Engineer: The target is an HTH araC/xylS-type domain-containing protein.

Target sequence: MLMAHGTLPAGNRDFIEGGHGDAPDDDANPALRRRRTPKGAKLTPWQLRRAQELMFEQLTGTLKVVEIAQGLGMSTMHFTKAFKHTVGIPPYGWHLRQRIARSASLLHDDALTLAEIAAECGFSDQSHYTKAFRRALGITPGKWRRTLKIGVLRGDEMIRLTQVR

Starting minibinder: MSKAEKLEKKLRKMFKKEMKKSPKLSRRYQKFMEKFFENVLKSFLKSARKVEKKAEEEGDEEEEEELKEGLELMFIKLKNLIKLFFP

Here is the predicted structure of the unmutated complex.
Amino acid sequence: MLMAHGTLPAGNRDFIEGGHGDAPDDDANPALRRRRTPKGAKLTPWQLRRAQELMFEQLTGTLKVVEIAQGLGMSTMHFTKAFKHTVGIPPYGWHLRQRIARSASLLHDDALTLAEIAAECGFSDQSHYTKAFRRALGITPGKWRRTLKIGVLRGDEMIRLTQVR
Amino acid sequence: MSKAEKLEKKLRKMFKKEMKKSPKLSRRYQKFMEKFFENVLKSFLKSARKVEKKAEEEGDEEEEEELKEGLELMFIKLKNLIKLFFP
């Protein structure tokens, strides 16, 4: 499911369209300096929101971290570190988690095949989807779907499920 | 209160606690997480209520044990989903 909630809050959001315009690094305006995050620091709330929006737009495709970082006026390495510092995991890991989470919500809809869910969530094929899902949630998406109707797992499947970090 | 309803309350409390620990996430992402959680929880409760009703109507120990095991499984699955959102 895509986050199609309409527009971002407009208010104090000053710099989404202007993120590429960080050339004035001798800028004396403190408001414009908010587009530059020191290395090692967390993303600002605005930067985090912008990054998440761009990542959600890429749920069905390849995550292009370099484009996100450029839009925020940061190197890829700087963005990756700041994002991890703010969110707790790297951008690729966060993006993958969102795709898996979206797929889990779709599994309760019996009308969708596993292949359709994989494609809808941006996975190149069902096999890759299944492996990523099991790694993230401990059991396969097929087992997940079947156990929505109160089922029993094998002992090794239950162990994997209870050990998800 | 039924076993399924008790587990529902526990899961909602856990989700709220994790949301509170993650301030400053975008509002759009927060609404996605809330909608996702509600959809999965709703599906969980639908299944749990069906099994509880069957267990009440038949009243045997095997059906009651199956309900207990199924509810525990569903709780673990939903707990893992919550953890997936909140690294």

Analyst: All structures and outcomes here are computed, with each edit's effect inferred from a predicted interface rather than measured.

Engineer: The first variant pairs R28F, in the binder's helix 2, with P87H at its tail. R28 grazes target E53, and P87 rests on target I89. What happens?

Analyst: Predicted affinity falls. F28 lies against target E53 and F56, and H87 meets target I89 and R97. These added contacts don't explain the decline, and neither edit is kept.

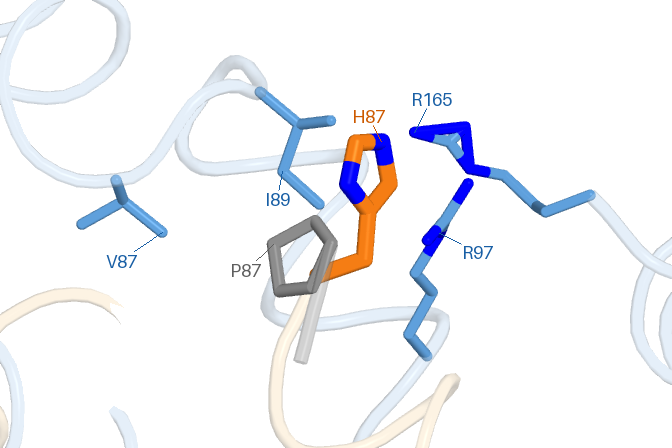
P87H, with the old side chain gray, the new one orange, and target V87, I89, R97 and R165 blue. Only one of the repeated predictions is pictured each time, with dashes for its possible hydrogen bonds; the text goes by what most predictions agree on, which may be fewer bonds.

Engineer: What about S47M with K83R? S47, in helix 2, hydrogen-bonds to the target's L148 backbone, while K83, in helix 3, brushes target R97 and V164.

Analyst: The modelled interface deteriorates sharply, and the binder can no longer be placed reliably. Methionine cannot replace serine's hydrogen bond, but either edit could be responsible.

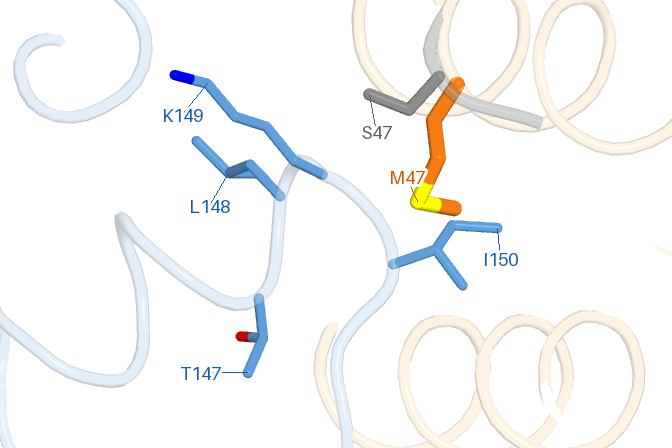
S47M, overlaid on the earlier design's pose, beside target T147, L148, K149 and I150.

Engineer: And K77L, in helix 3? The lysine hydrogen-bonds to target W144 and T147, and lies against both and L161.

Analyst: Predicted binding is about the same, so K77 stays. Leucine touches those residues plus target I139, and its nonpolar contact may offset the lost hydrogen bonds.

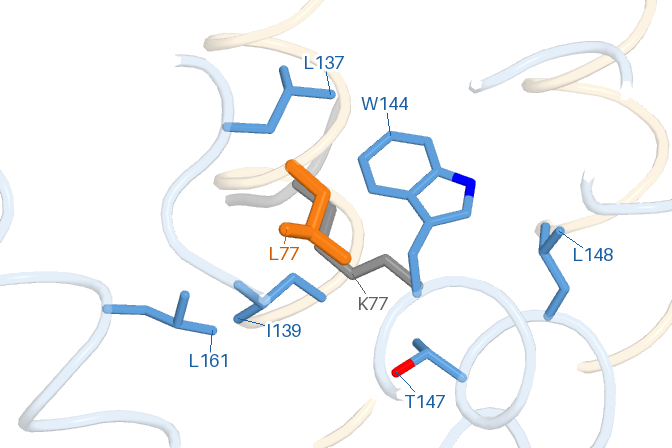
K77L among target I139, W144, T147 and L161.

Engineer: How do L25M and I76F fare? Loop residue L25 skims target Q52, and I76, in helix 3, sits against target L161 and T162.

Analyst: Together they are predicted to weaken binding. M25 makes little contact, while F76 meets target L161 and R165. Binder N80 loses its hold on target L161 and V164, possibly because of the larger ring nearby, though the edits aren't separated.

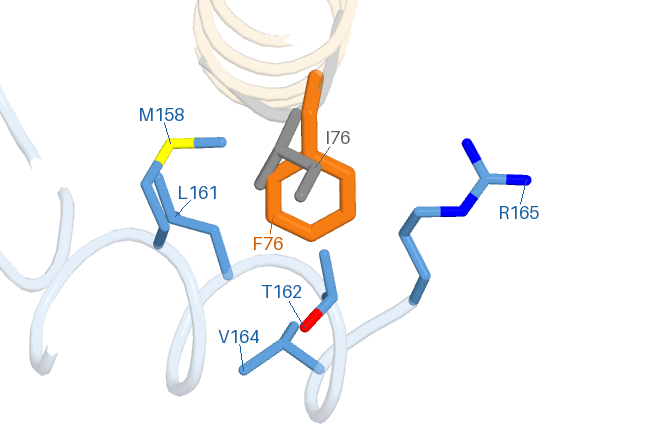
I76F near target L161, T162, V164 and R165.

Engineer: In helix 2, F32 only just reaches target R102. What does F32L do?

Analyst: The modelled interaction gets stronger, making this the best design so far. L32 settles against target F56, suggesting that the smaller side chain fits this hydrophobic patch better.

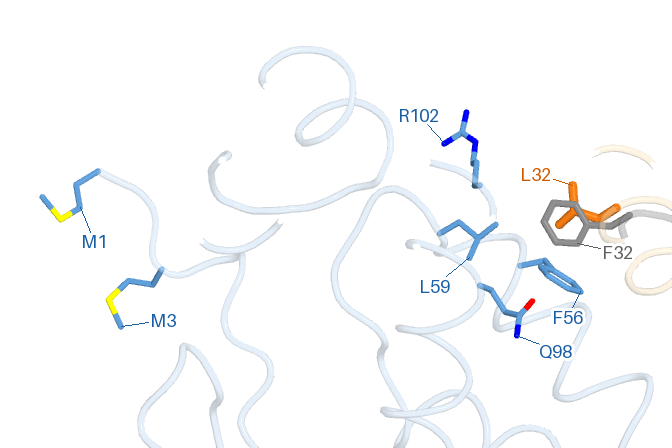
F32L with target F56, L59, Q98 and R102.

Engineer: With L32 carried forward, what about L25D, at the loop leucine that skims target Q52?

Analyst: Predicted affinity falls steeply. D25 contacts target R49 and hydrogen-bonds to it through its own backbone, but binder Y29 loses its hydrogen bond to target Q98, and binder F36 leaves target S105. The new charge may pull the loop and unsettle helix 2.

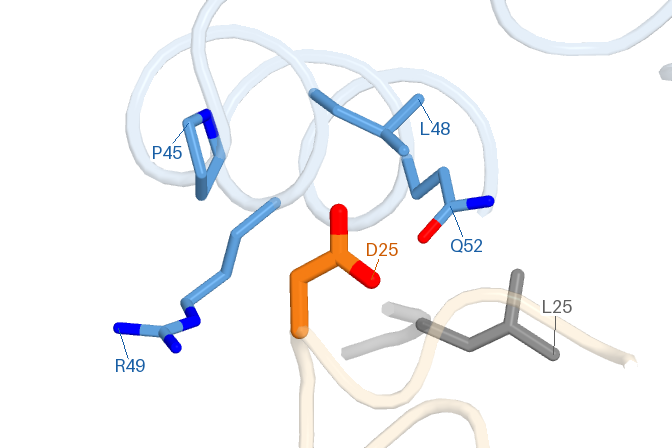
L25D beside target P45, L48, R49 and Q52.

Engineer: N80, in helix 3, hydrogen-bonds to the target's L161 backbone and touches its V164. How does N80R compare?

Analyst: The modelled interaction gets weaker. Arginine bonds to the target's L137 backbone instead, and binder I76 and K77 lose target L161. The new attachment apparently doesn't repay those losses in this setting.

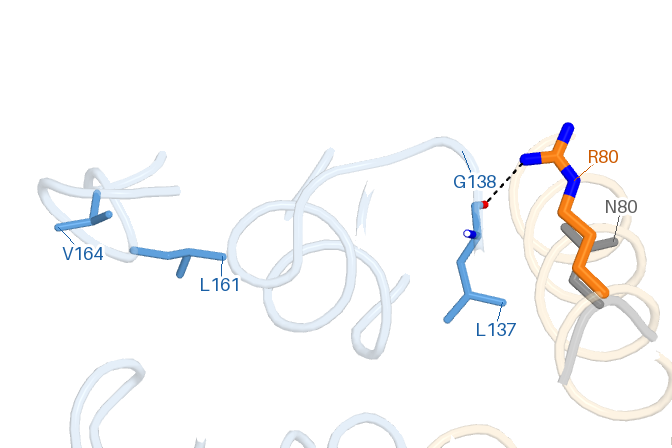
N80R with target L137, G138, L161 and V164.

Engineer: What about K77A? Here the lysine hydrogen-bonds to target W144 and T147 and touches target L161.

Analyst: It is predicted to weaken binding. Alanine retains only contact with target W144. Unlike leucine, it is probably too short to make up for the missing hydrogen bonds.

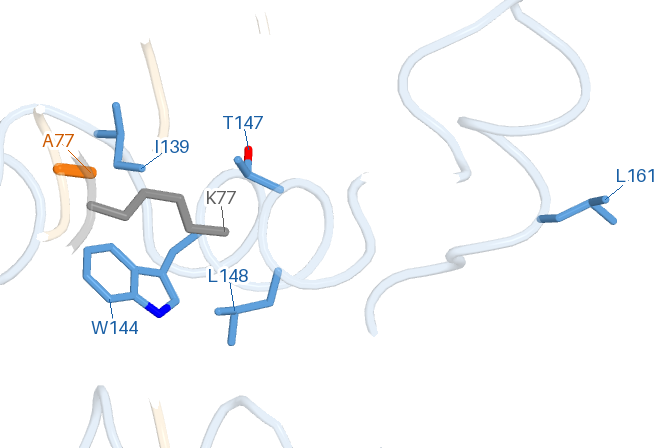
K77A facing target I139, W144, T147 and L161.

Engineer: E66, in helix 3, leans on target I150. What follows from E66G?

Analyst: The modelled interface deteriorates. G66 scarcely reaches target M158 and I159, and binder L73 and I76 lose contacts. Glycine removes the side chain and may also loosen the helix.

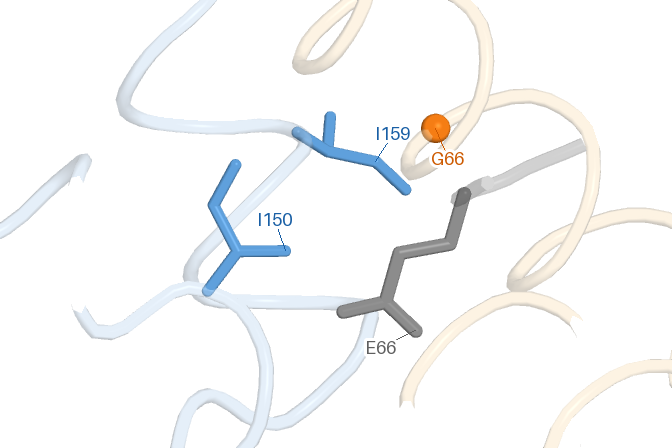
E66G near target I150 and I159.

Engineer: Next comes K24L with L84H. Loop residue K24 brushes target P45 and L48. L84, in helix 3, nestles among target R97, I100, A101 and L137.

Analyst: Predicted binding is far weaker. L24 touches target P45, while H84 keeps target R97 and bonds to the A136 backbone, but leaves I100, A101 and L137. The whole binder shifts. A polar ring probably suits that hydrophobic pocket poorly, although K24L may contribute.

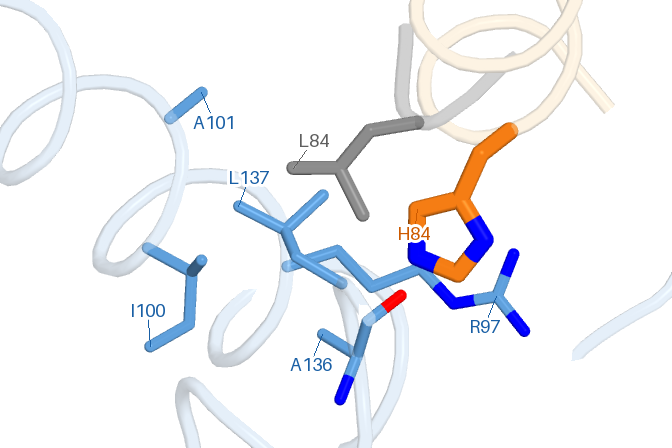
L84H among target R97, I100, A101, A136 and L137.

Engineer: Suppose F36N accompanies N80R. F36, in helix 2, covers target A101, R102 and S105, and N80 holds target L161 and V164.

Analyst: Predicted affinity hardly moves, and the pair is not kept. N36 touches target R102 and hydrogen-bonds to S105, while R80 again bonds to target L137. Since N80R alone fares worse, F36N seems to compensate.

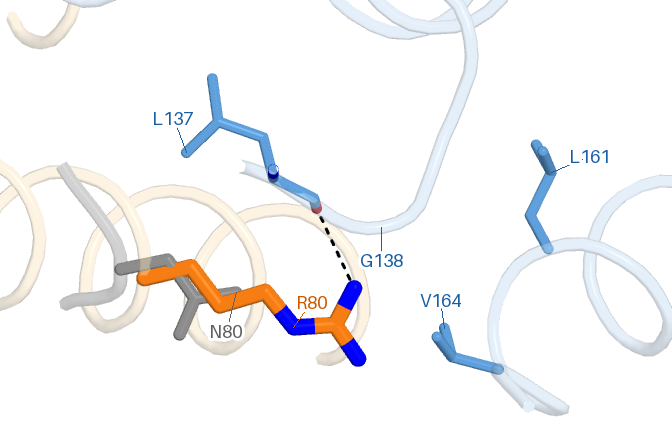
N80R in the variant with F36N, beside target L137, G138, L161 and V164.

Engineer: And K77L with N80R? K77 engages target W144, T147 and L161, and N80 still holds target L161 and V164.

Analyst: The modelled interface improves, and both edits join L32 in the best design so far. L77 lies against target I139, W144 and T147, while R80 bonds to the backbones of target L137 and V164. Neither edit helps alone, though the lone K77L variant lacks L32. Perhaps removing the nearby lysine's positive charge lets arginine settle between those target segments.

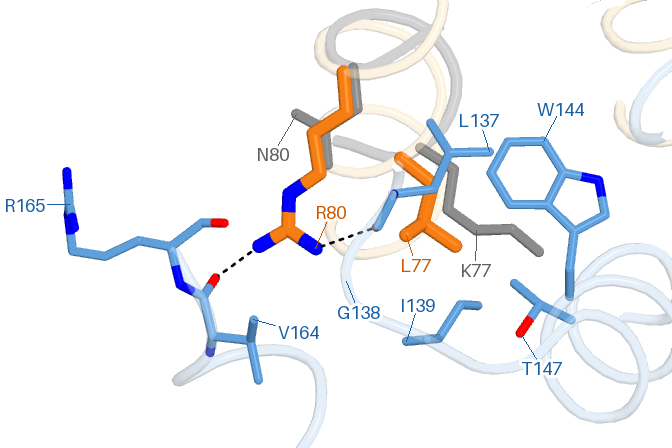
K77L and N80R with target L137, I139, W144, T147 and V164.

Engineer: What does F36D do, replacing the ring over target A101, R102 and S105?

Analyst: Modelled binding is essentially unchanged, so F36 stays. Aspartate forms a salt bridge with target R102 and a hydrogen bond with S105, plausibly an even trade for the ring's nonpolar contact.

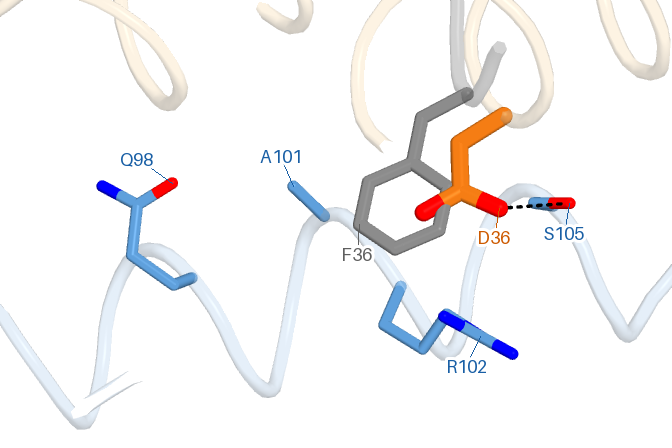
F36D beside target Q98, A101, R102 and S105.

Engineer: L78, in helix 3, has no consistent contact with the target. What about L78F?

Analyst: Predicted affinity stays about level, and the edit is dropped. Phenylalanine finds no lasting partner on the target either, which probably explains why.

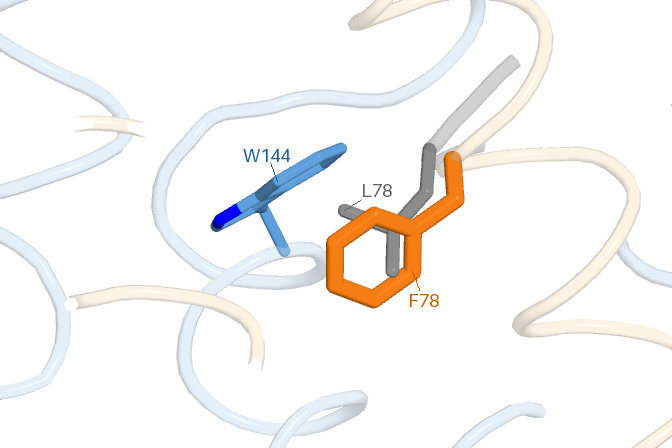
L78F with target W144.

Engineer: Further along that helix, L81 touches target A101 and W144. How does L81F fare?

Analyst: Predicted affinity rises, so F81 enters the best design so far. It keeps those contacts and adds target A104, while binder F44 gains target W144. The small alanines likely leave room for a ring beside the tryptophan.

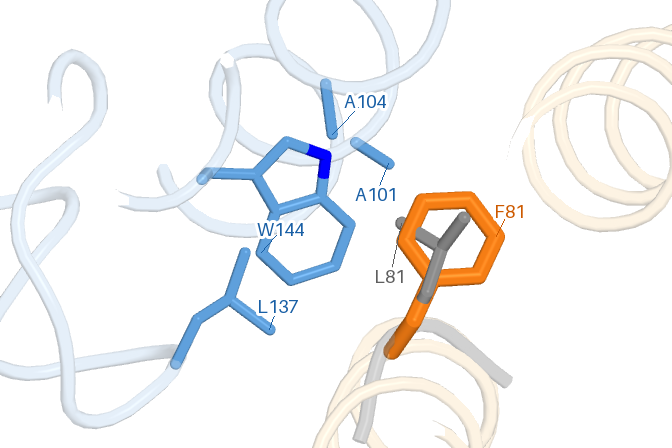
L81F among target A101, A104, L137 and W144.

Engineer: And L77W, where leucine now rests on target I139 and W144?

Analyst: The modelled interaction is about as strong as before, so L77 stays. Tryptophan reaches target I139, T147 and L153, but both it and binder F81 lose target W144. The extra bulk seems merely to exchange contacts.

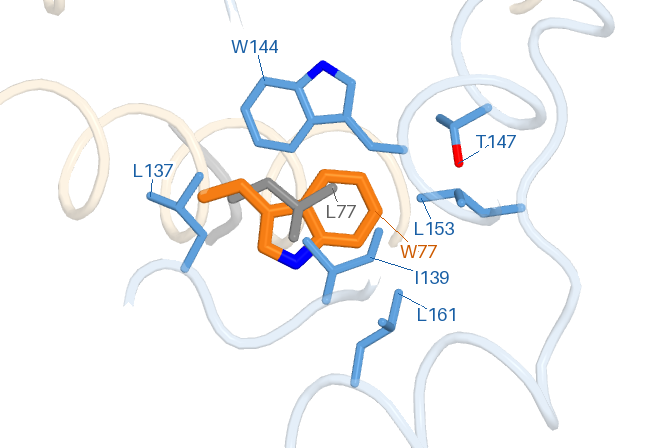
L77W near target I139, W144, T147 and L153.

Engineer: V51, in helix 2, has no stable target contact at this point. What does V51F change?

Analyst: It makes little difference to predicted binding and is not kept. F51 reaches target I150, perhaps too near the interface's edge to matter.

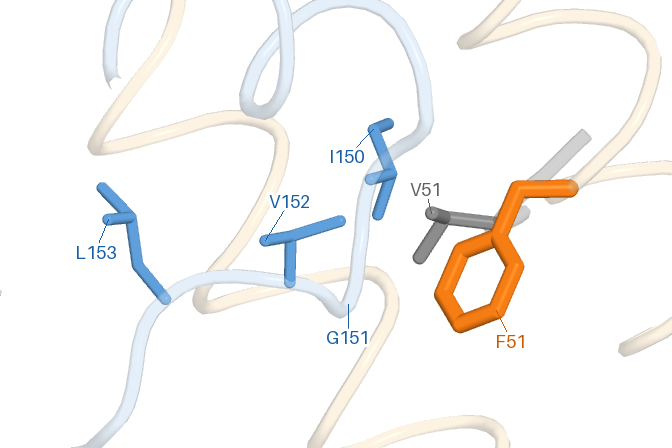
V51F beside target I150, G151, V152 and L153.

Engineer: Which design comes out best overall?

Analyst: The one carrying F32L, K77L, N80R and L81F. Its interface is confidently modelled, and its predicted binding is far stronger than the starting design's.

Final sequence: MSKAEKLEKKLRKMFKKEMKKSPKLSRRYQKLMEKFFENVLKSFLKSARKVEKKAEEEGDEEEEEELKEGLELMFILLKRFIKLFFP

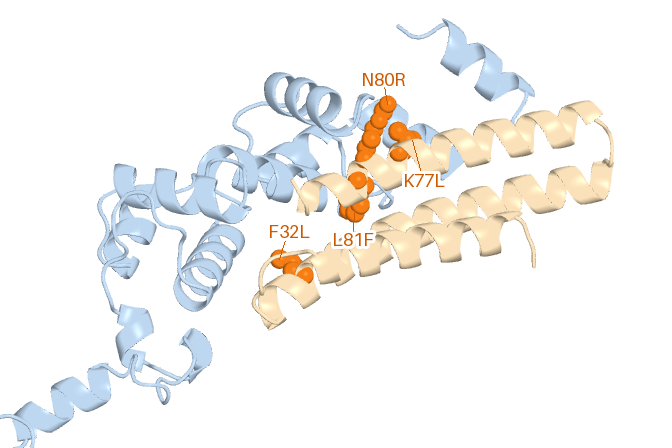
The final complex, with the target pale blue, the binder pale orange and the changed side chains as orange spheres.

Engineer: So what does this target want from a binder?

Analyst: The predictions favor a hydrophobic face built from helices 2 and 3. Binder L84 sits among target I100, A101 and L137. An aromatic residue at binder position 81 covers target A101, A104 and W144, and binder V40, F44 and L77 also gather around that tryptophan. On another patch, binder Y29 and a leucine at 32 meet target F56.

Polar contacts border this face. Binder R28 pairs with target E57, and binder S47 hydrogen-bonds to the target backbone. Arginine at binder position 80 reaches the backbone too, but brings a predicted gain only alongside leucine at 77. Binder position 36 accepts either a ring or a polar partner for target R102 and S105.

In the binder, the predictions argue against aspartate at 25, glycine at 66 and alanine at 77. Histidine at 84 and methionine at 47 are suspect, though each appears only with another edit. Extra bulk at 51, 78 or beyond leucine at 77 offers no predicted benefit.